Client: The target is a MarR-family transcriptional regulator from Alphaproteobacteria, and the sequence may be only one domain of it. Target sequence: MTDTAAPLPLEDQLCFAVYAAAHAFGQAYRPLLEPHGLTYPQYLVLLQLWEGDDRSVRELGERLFLDSGTLTPLLKRMEAAGWVTRRRDARDARIVRIGLTPKAEALRPVAAAFPASMACAAGLPVEELARLRDTLRALAPRLRQAAGPAPDRPAG
The binder is a 64-residue minibinder. Starting design: HMSPEERRRRQLRRRIRILREVAEESKKARRKLEERGNYELAAGVQEGIENVEREIRKVERKLQ

A model of the two together, with the target as the first chain:
């Protein structure tokens, strides 16, 4: 009598449910962002900067869980499109600081309505969406702690 | 050379122009969403348009 273990089907995997939901958010945001020339990762950068301007590339990478190899080309495109400024830190020229432009500030009132739009599109009760957000927010640090410290990254 | 007050008024007018551009892009987004039947997202975009139009009126009052 030996049960042969098998992985759960893909649709029953928690990790795939999170992956699929993250992709669905990106797709739902596309029609909101494309008219302004923004991608979803670029929008996440703006969300961070609206919470606190003048962040280093490293701080943005840590908050968004993006390495500098991904983040630097993205920020250069945002600079070229007029969304952000990039400048060397006055005290340490190896540090690049990212600031909002007037164009980015002008988008802020429009973007303020986006979370409510997503909630309506999801069609779930607001309380249930809030519980899901809180659960995911609690889950992520636990998984990161279980994985251990991230290796050092090259300077961006 | 512009006075500080003239510089401030020029900055406010520039801010209004940028806000109006954002509003126009948002109106295009709303129309595209409505054409595709995505009325829930379109309603959210409409609320965003109202937010930016309110900001425009706020800045316009500073020019009065």
């Amino acid at each position: 009598m030996t049960d042969t273990a098998a992985p759960l089907p893909l649709e029953d995997q928690l990790c795939f449910a999170v992956y699929a939901a993250a992709h669905a958010f990106g797709q739902a945001y596309r029609p909101l962002l494309e008219p302004h020339g923004l991608t979803y990762p670029q929008y996440l950068v703006l969300l961070q900067l609206w919470e606190g301007d003048d962040r280093s590339v490293r701080e943005l990478g840590e908050r968004l869980f993006l390495d500098s190899g991904t983040l630097t080309p993205l920020l250069k495109r945002m600079e070229a499109a007029g969304w952000v400024t990039r400048r060397r830190d006055a005290r340490d020229a190896r540090i690049v600081r990212i600031g909002l432009t007037p164009k980015a500030e002008a988008l802020r009132p429009v973007a303020a309505a986006f979370p409510a739009s997503m909630a309506c599109a999801a069609g779930l009760p607001v309380e249930e969406l809030a519980r899901l957000r809180d659960t995911l927010r609690a889950l992520a640090p636990r998984l990161r702690q279980a994985a251990g410290p991230a290796p050092d990254r090259p300077a961006g | 050379h512009m006075s500080p007050e003239e510089r401030r008024r020029r900055q406010l007018r520039r801010r209004i122009r940028i806000l109006r551009e954002v509003a126009e892009e948002s109106k295009k987004a709303r129309r595209k969403l409505e054409e595709r039947g995505n009325y829930e997202l379109a309603a959210g975009v409409q609320e965003g348009i109202e937010n930016v139009e309110r900001e425009i009126r706020k800045v316009e009052r500073k020019l009065q």
Where on the target does it sit, and what holds it there?

Consultant: It lies against helical parts of the target, touching one stretch around Pro31 to Pro35 and another from Pro102 to Cys120. That surface is mostly nonpolar, with many prolines and small residues. The binder presents two helices. From helix 1, Ile18 meets the target's Pro102, Leu19 meets Ala106, Val22 covers Ala106, Leu107 and Val110, Ala29 touches Pro35, and Leu33 touches Pro31. From helix 2, Glu40 rests on Cys120, Leu41 on Leu32 and Ser117, Glu47 on Ala113, and Val52 on Pro109 and Val110. The side chain of Asn51 hydrogen-bonds to the backbone of the target's Pro109. Structures and outcomes alike are computed here, not measured, so whether any design really binds is unknown.

Client: Take Ala29, on helix 1 against the target's Pro35. Would the A29P variant outcompete the working design for the target?

Consultant: No, it is predicted to lose. The new proline still touches Pro35, and the backbone of the binder's Gly44 gains a hydrogen bond to the target's Ser117, while Val52 loses its contact with Val110. Proline often strains the middle of a helix, which may be the cost here. Ala29 stays.

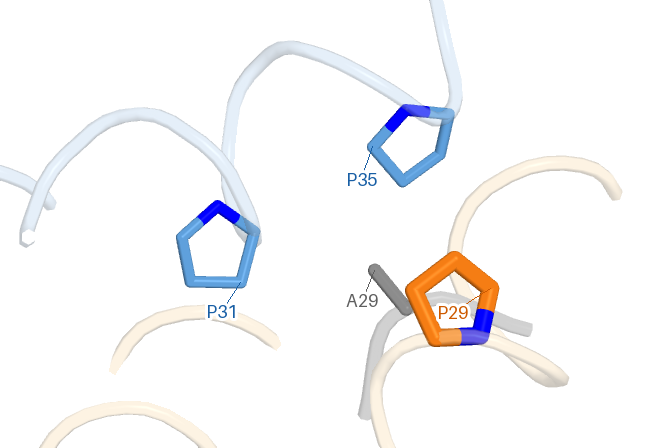
Close-up of A29P, with the old side chain in gray, the new one in orange, and the target's Pro31 and Pro35 in blue. Throughout, dashed lines are the polar contacts of just the one model drawn; the text goes by what most predictions agree on, which may be fewer bonds.

Client: Glu40 opens the contacts of helix 2, resting on the target's Cys120. I'd be much obliged if you could tell me whether E40D improves the predicted affinity.

Consultant: No, predicted affinity is steady. Aspartate keeps the negative charge on a shorter side chain and still reaches Cys120. The contact survives the trim, which probably explains why so little changes. The working design keeps Glu40.

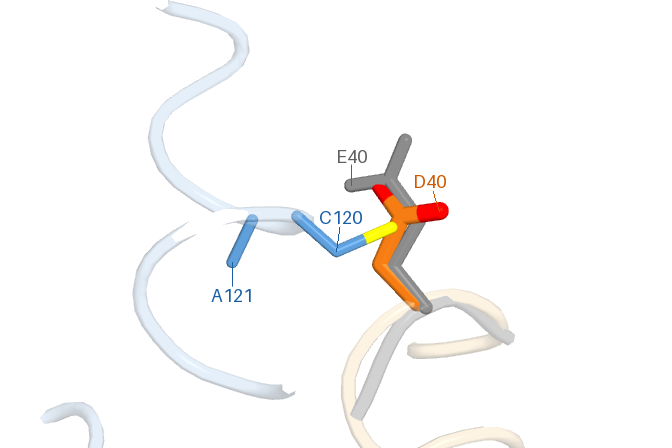
Close-up of E40D beside the target's Cys120 and Ala121.

Client: Next to it is Leu41, which packs against the target's Leu32 and Ser117. Does L41Q cost us anything in predicted binding?

Consultant: Yes, a great deal of predicted binding is lost. Glutamine is close to leucine in size but polar, and the model can't settle where it goes, so the old contacts with Leu32 and Ser117 have no dependable replacement. The likely reason is that a nonpolar side chain suits this spot and a polar one does not. Leu41 stays.

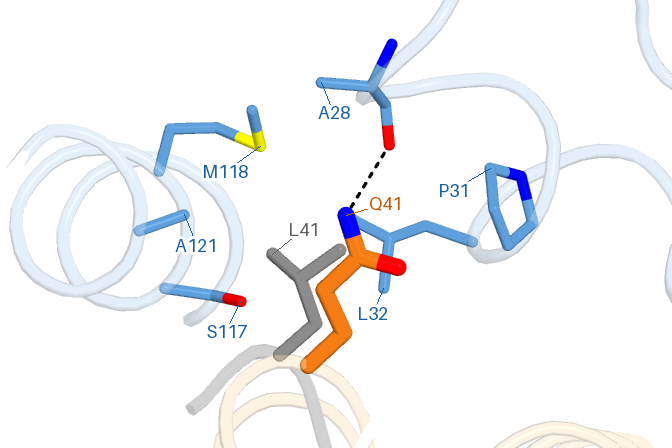
Close-up of L41Q, with the target's Ala28, Pro31, Leu32, Ser117, Met118 and Ala121.

Client: Glu47, further along helix 2, lies on the target's Ala113. With its charge reversed, is the E47K variant predicted to bind less well than the working design?

Consultant: No, comparable binding is predicted. Lysine only grazes Ala113, where glutamate made a fuller contact. Alanine is small and uncharged, so it offers neither charge a partner, and that may be why the swap matters little. Glu47 is kept.

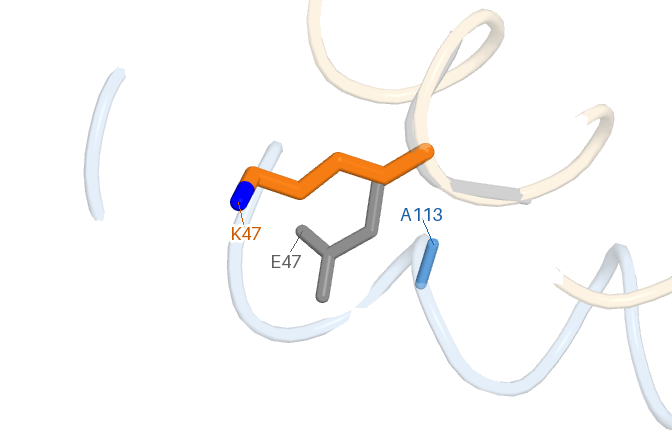
Close-up of E47K at the target's Ala113.

Client: Back on helix 1, Leu19 packs on the target's Ala106. Would the L19F variant plausibly outcompete the working design?

Consultant: Plausibly not; the predictions have them evenly matched. Phenylalanine is larger and aromatic but still nonpolar, and it keeps the contact with Ala106. Elsewhere, the binder's Glu55 picks up a contact with the target's Pro109. Trading one nonpolar side chain for another seems to be neutral here, and Leu19 remains.

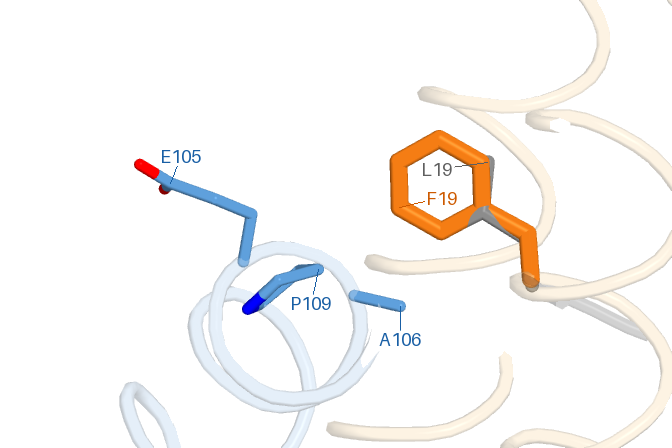
Close-up of L19F near the target's Glu105, Ala106 and Pro109.

Client: Ser26 is also on helix 1, only brushing the target's His36 and Val110. Does S26T improve the predicted affinity?

Consultant: Yes, predicted affinity improves. Threonine is serine with an extra methyl group, and it now packs properly on Val110. That added nonpolar surface against a nonpolar residue is a reasonable explanation. Thr26 joins the working design.

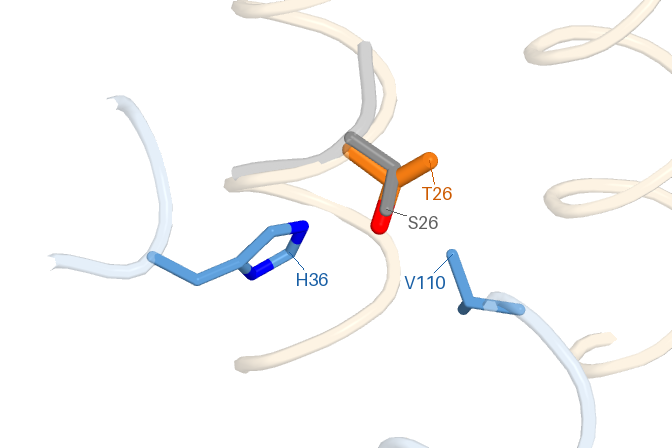
Close-up of S26T by the target's His36 and Val110.

Client: With Thr26 in place, consider Ile18, which sits on the target's Pro102. Does I18L cost us anything in predicted binding?

Consultant: No, it gains predicted binding. Leucine has the same size and greasiness as isoleucine but a different shape, and it touches Lys103 as well as Pro102. Other contacts shift too: Val22 is again seen packing on Val110, Glu55 reaches Pro109, and Val52 leaves Pro109. The wider contact at position 18 may help, though the contacts alone don't prove it. Leu18 is carried forward.

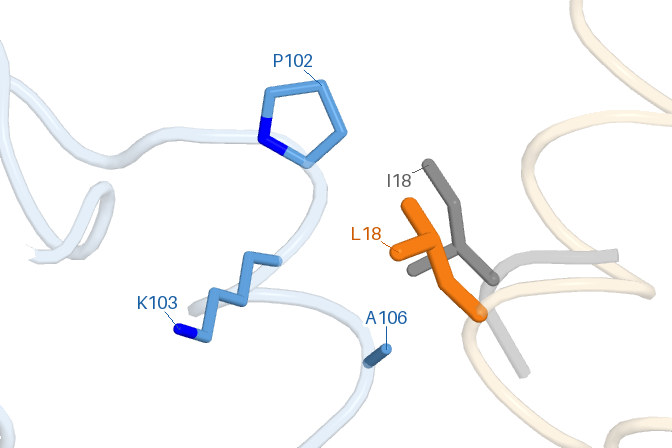
Close-up of I18L against the target's Pro102, Lys103 and Ala106.

Client: Now three mutations together on helix 1: L19D, T26R and A29M. They replace the residues that meet the target's Ala106, Val110 and Pro35. Is the variant predicted to bind less well than the working design?

Consultant: Yes, much weaker binding is predicted. The model places none of the three new side chains with confidence, so the contacts with Ala106, Val110 and Pro35 can't be counted on. Two of the changes put charge where the target is nonpolar, which may well hurt, but the result can't be divided among the three. None is kept.

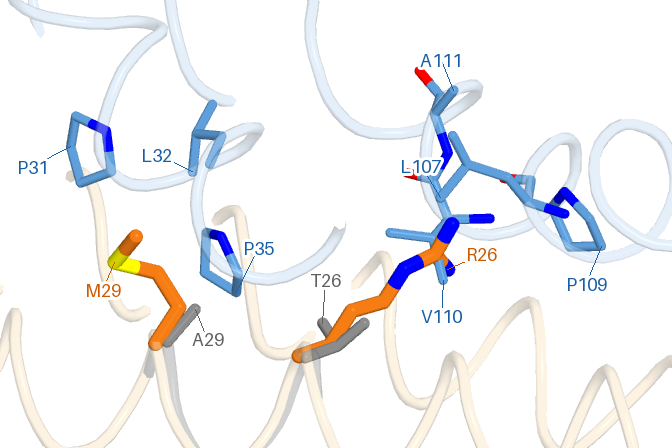
Close-up of T26R and A29M, laid onto the earlier design's pose, with the target's Pro31, Leu32, Pro35, Leu107, Pro109, Val110 and Ala111.

Client: Another trio: R15E and E25I on helix 1, with L41R on helix 2. In the working design Arg15 grazes the target's Glu105 and Ala106, Glu25 packs on Pro35, and Leu41 packs on Ser117 and Ala121. Would this variant outcompete it?

Consultant: No, it is predicted to lose by a wide margin. Glu15 has no lasting contact with the target. Ile25 packs on Pro35 and adds His36. The side chain of Arg41 hydrogen-bonds to the backbone of the target's Ala28 and keeps Ala121, but the contact with Ser117 goes, and Leu18 lets go of Lys103. Putting a charge in place of Leu41 is one plausible cause, as polar glutamine also did badly there, but the trio doesn't isolate it. The working design is unchanged.

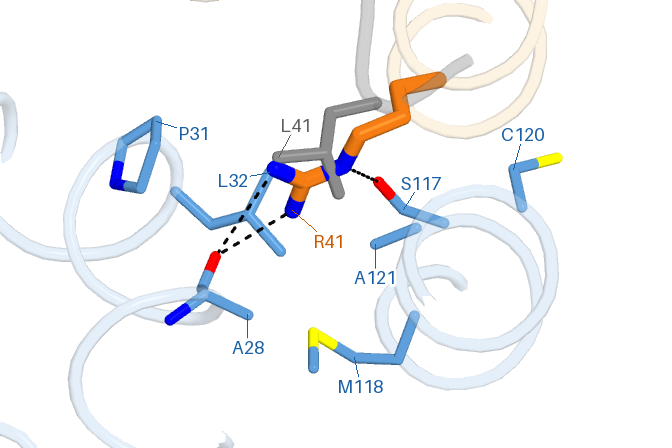
Close-up of L41R among the target's Ala28, Pro31, Leu32, Ser117, Met118, Cys120 and Ala121.

Client: Then Glu25 by itself, still packed on the target's Pro35. Does E25T improve the predicted affinity?

Consultant: Yes, predicted affinity improves. Threonine is smaller and uncharged, and it touches His36 as well as Pro35. Leu18 loses Lys103 in the process, evidently without spoiling the gain. An uncharged side chain probably sits more easily against proline than glutamate does. Thr25 joins Thr26 and Leu18 in the working design.

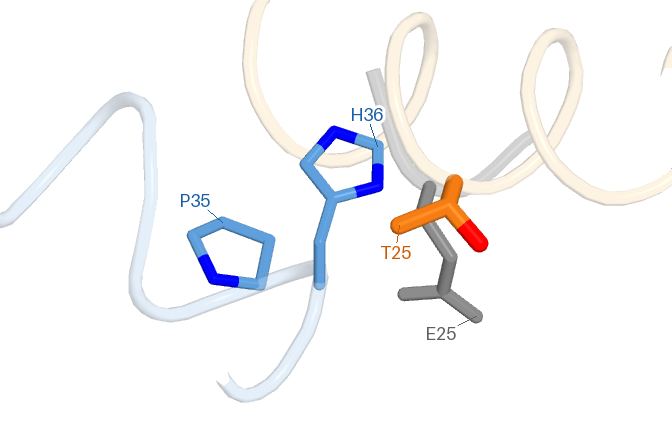
Close-up of E25T facing the target's Pro35 and His36.

Client: Leu19 again, on the target's Ala106, this time with a branched side chain of the same size. Does L19I cost us predicted binding?

Consultant: Yes, a large share of the predicted binding is lost. The contacts don't explain why: isoleucine still packs on Ala106, and Val52 even regains Pro109. The two side chains differ only in shape, so shape may matter here, but that is a guess. Leu19 stays.

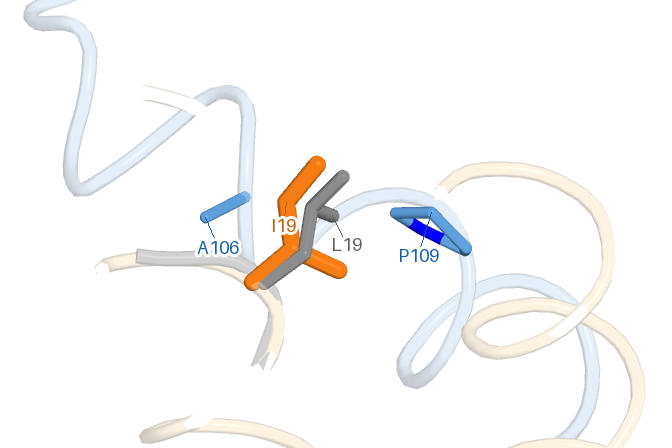
Close-up of L19I with the target's Ala106 and Pro109.

Client: Gly48, on helix 2, has no side chain and only skims the target's Pro109, Val110 and Ala113. Is the G48P variant predicted to bind less well than the working design?

Consultant: Yes, weaker binding is predicted, even though contacts are gained. Proline packs on Val110, Ala113 and Phe114, Leu41 reaches Leu32, and the backbone of Gly44 hydrogen-bonds to Ser117. The added contacts must come at some price, perhaps because a side chain is crowded where glycine fits closely. Gly48 is retained.

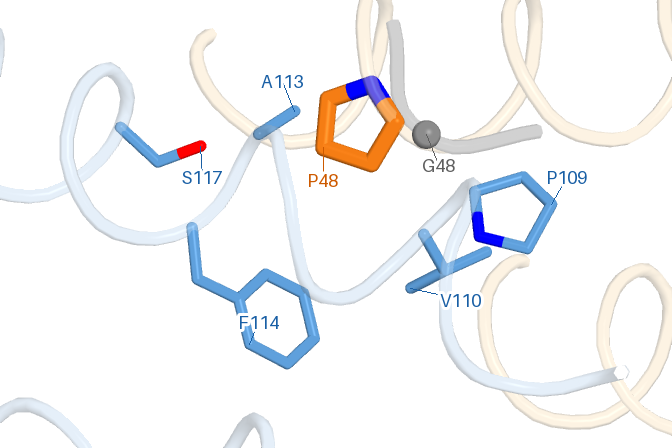
Close-up of G48P around the target's Pro109, Val110, Ala113, Phe114 and Ser117.

Client: Glu40 still rests on the target's Cys120. Would the E40N variant, which removes the charge, outcompete the working design?

Consultant: Plausibly not; they look evenly matched in the predictions. Asparagine is shorter and neutral, yet it packs on Cys120 just as glutamate does. The charge seems to contribute little at this position. Glu40 stays.

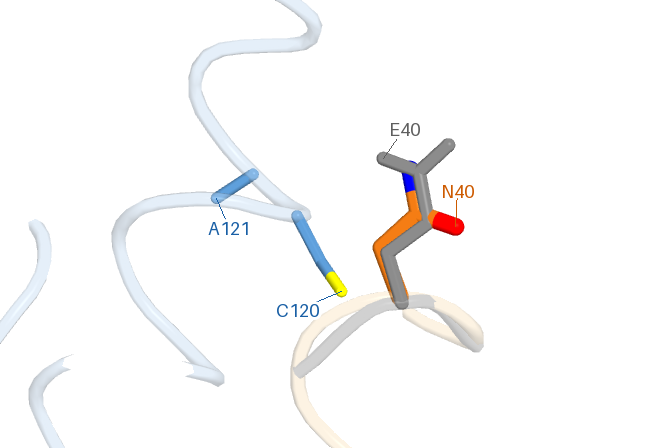
Close-up of E40N at the target's Cys120 and Ala121.

Client: Next, three at once: L19I on helix 1, with E40F and G48R on helix 2. Their present neighbors are Ala106 for Leu19, Cys120 for Glu40, and Pro109, Val110 and Ala113 for Gly48. Does the combination improve the predicted affinity?

Consultant: No, predicted affinity drops sharply. Ile19 touches Ala106 and Pro109, Phe40 moves from Cys120 to Ala121, and Arg48 packs on Ala113. Thr26 gains Phe114, Leu33 gains Leu32, and Ala29 swaps Pro35 for Leu32. Against that, Glu47 leaves Ala113 and Asn51 loses its hydrogen bond to the backbone of Pro109. L19I alone already did very badly, so it may account for much of this, but the shares of E40F and G48R are unknown. All three are dropped.

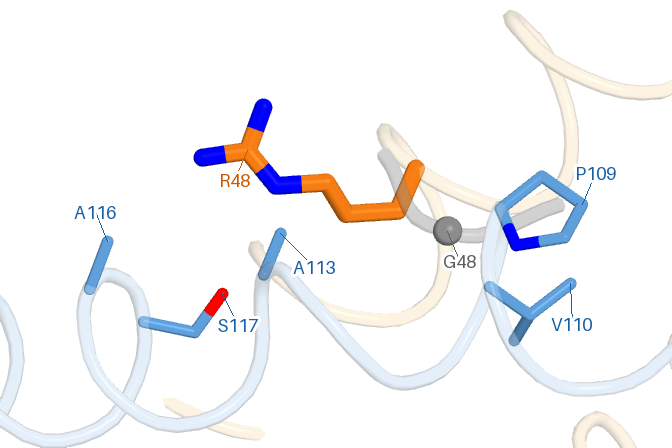
Close-up of G48R near the target's Pro109, Val110, Ala113, Ala116 and Ser117.

Client: Here is a trio spread over both helices: R14E on helix 1, A43V and V45P on helix 2. Arg14 grazes the target's Pro102, Ala43 has no lasting contact, and Val45 brushes Leu32 and Ser117. Does it cost us predicted binding?

Consultant: No, it gains predicted binding. Glu14 gives up the slight touch on Pro102, while Val43 packs on Ala116 and Cys120, and Pro45 packs on Leu32. Glu40 adds Ala121. Leu41 no longer packs on Ser117, but its backbone hydrogen-bonds to that residue, as does the backbone of Gly44. More nonpolar surface on helix 2 may be what helps, though the three mutations were not separated. All three enter the working design.

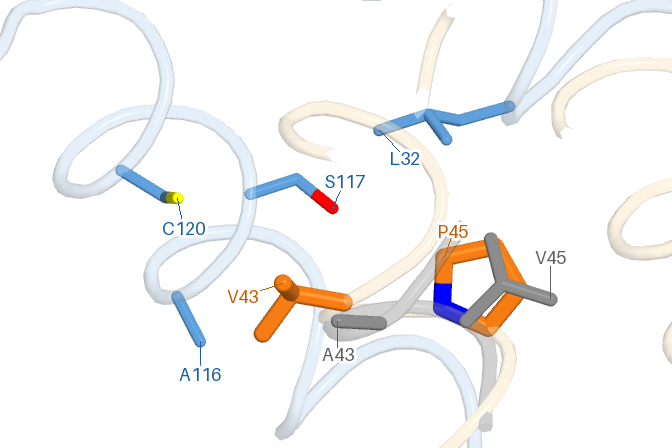
Close-up of A43V and V45P with the target's Leu32, Ala116, Ser117 and Cys120.

Client: On helix 1, Arg15 skims the target's Glu105 and Ala106. Is the R15M variant predicted to bind less well than the working design?

Consultant: No, comparable binding is predicted. Methionine gives up the positive charge and packs on Pro102 and Ala106. Better nonpolar contact may be offset by losing a charge that lies near Glu105. Arg15 stays.

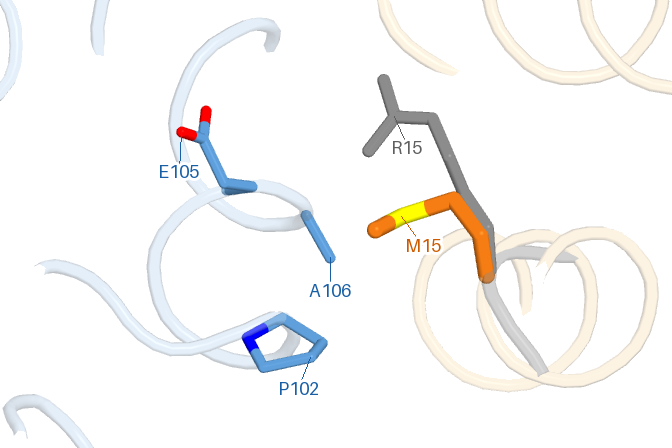
Close-up of R15M by the target's Pro102, Glu105 and Ala106.

Client: Glu40 now touches both Cys120 and Ala121 on the target. Would the E40A variant, with most of the side chain gone, outcompete the working design?

Consultant: Plausibly not; the two are predicted to be evenly matched. Alanine keeps contact with both residues. The longer, charged part of glutamate therefore seems to add little. Glu40 remains.

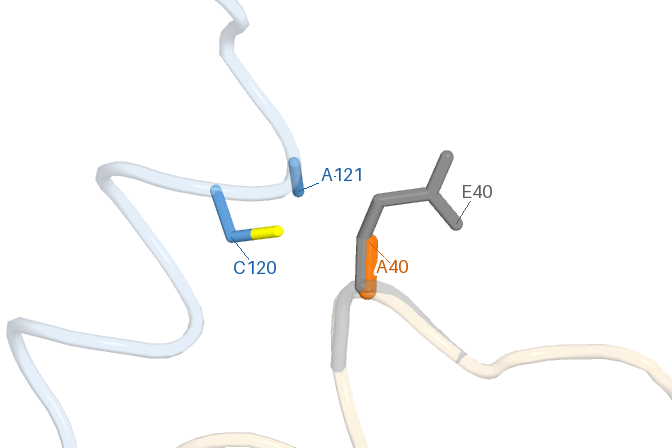
Close-up of E40A against the target's Cys120 and Ala121.

Client: And Gly48 once more, skimming Pro109, Val110 and Ala113. Does G48D improve the predicted affinity?

Consultant: No, predicted affinity falls steeply. The model finds no dependable position for the aspartate. A charged side chain among nonpolar target residues, in a spot that glycine fills without one, is a likely source of trouble. Gly48 stays.

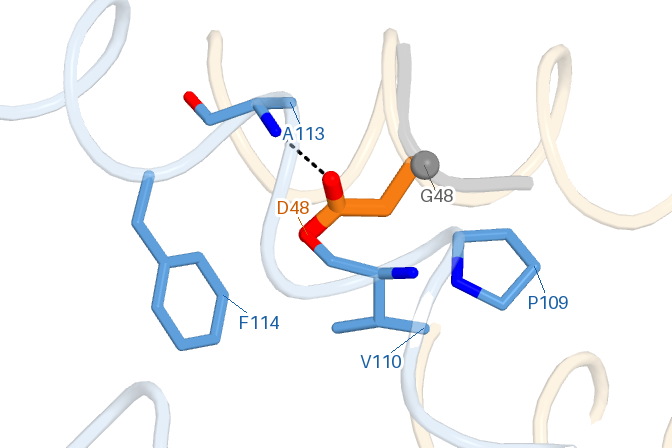
Close-up of G48D near the target's Pro109, Val110, Ala113 and Phe114.

Client: Which design is the overall best, then, and how does it differ from the start?

Consultant: It is the working design as it now stands, carrying R14E, I18L, E25T, S26T, A43V and V45P. It is predicted to bind far better than the start, and its modelled interface is confident. Leu18 touches both Pro102 and Lys103 in it, while Thr26 no longer shows a firm contact of its own. Final design: HMSPEERRRRQLRERIRLLREVAETTKKARRKLEERGNYELAVGPQEGIENVEREIRKVERKLQ

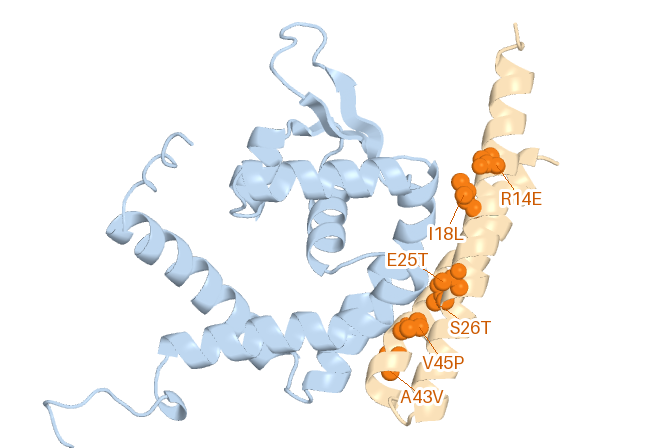
The whole final complex, with the target in pale blue, the binder in pale orange, and the side chains that differ from the start as orange spheres.

Client: What does this target want from a binder?

Consultant: The predictions favor two helices with nonpolar side chains facing the target's prolines, alanines and Val110. On helix 1, leucine is favored at 18 against Pro102. Position 19, over Ala106, accepts leucine or phenylalanine but not isoleucine, and aspartate there was part of a trio that failed. Small, uncharged threonines are favored at 25, by Pro35 and His36, and at 26, by Val110. Ala29 is better left alone than made proline.

On helix 2, Leu41 matters most clearly: glutamine is predicted to be very costly, and arginine appeared only in a failing trio. Gly48 should stay glycine, since proline and aspartate both hurt, and arginine was in another failing trio. Valine at 43 and proline at 45 look promising, but they arrived together with R14E, so their separate worth is open. Asn51, bonded to the backbone of Pro109, was never varied.

Some positions are forgiving. At 40, aspartate, asparagine and alanine all match glutamate; at 47, lysine does as well as glutamate; at 15, methionine equals arginine. What to avoid is polar or charged side chains in the nonpolar core, and probably any side chain at 48. Counting contacts is also a poor guide: G48P gains several and is still predicted to bind less well.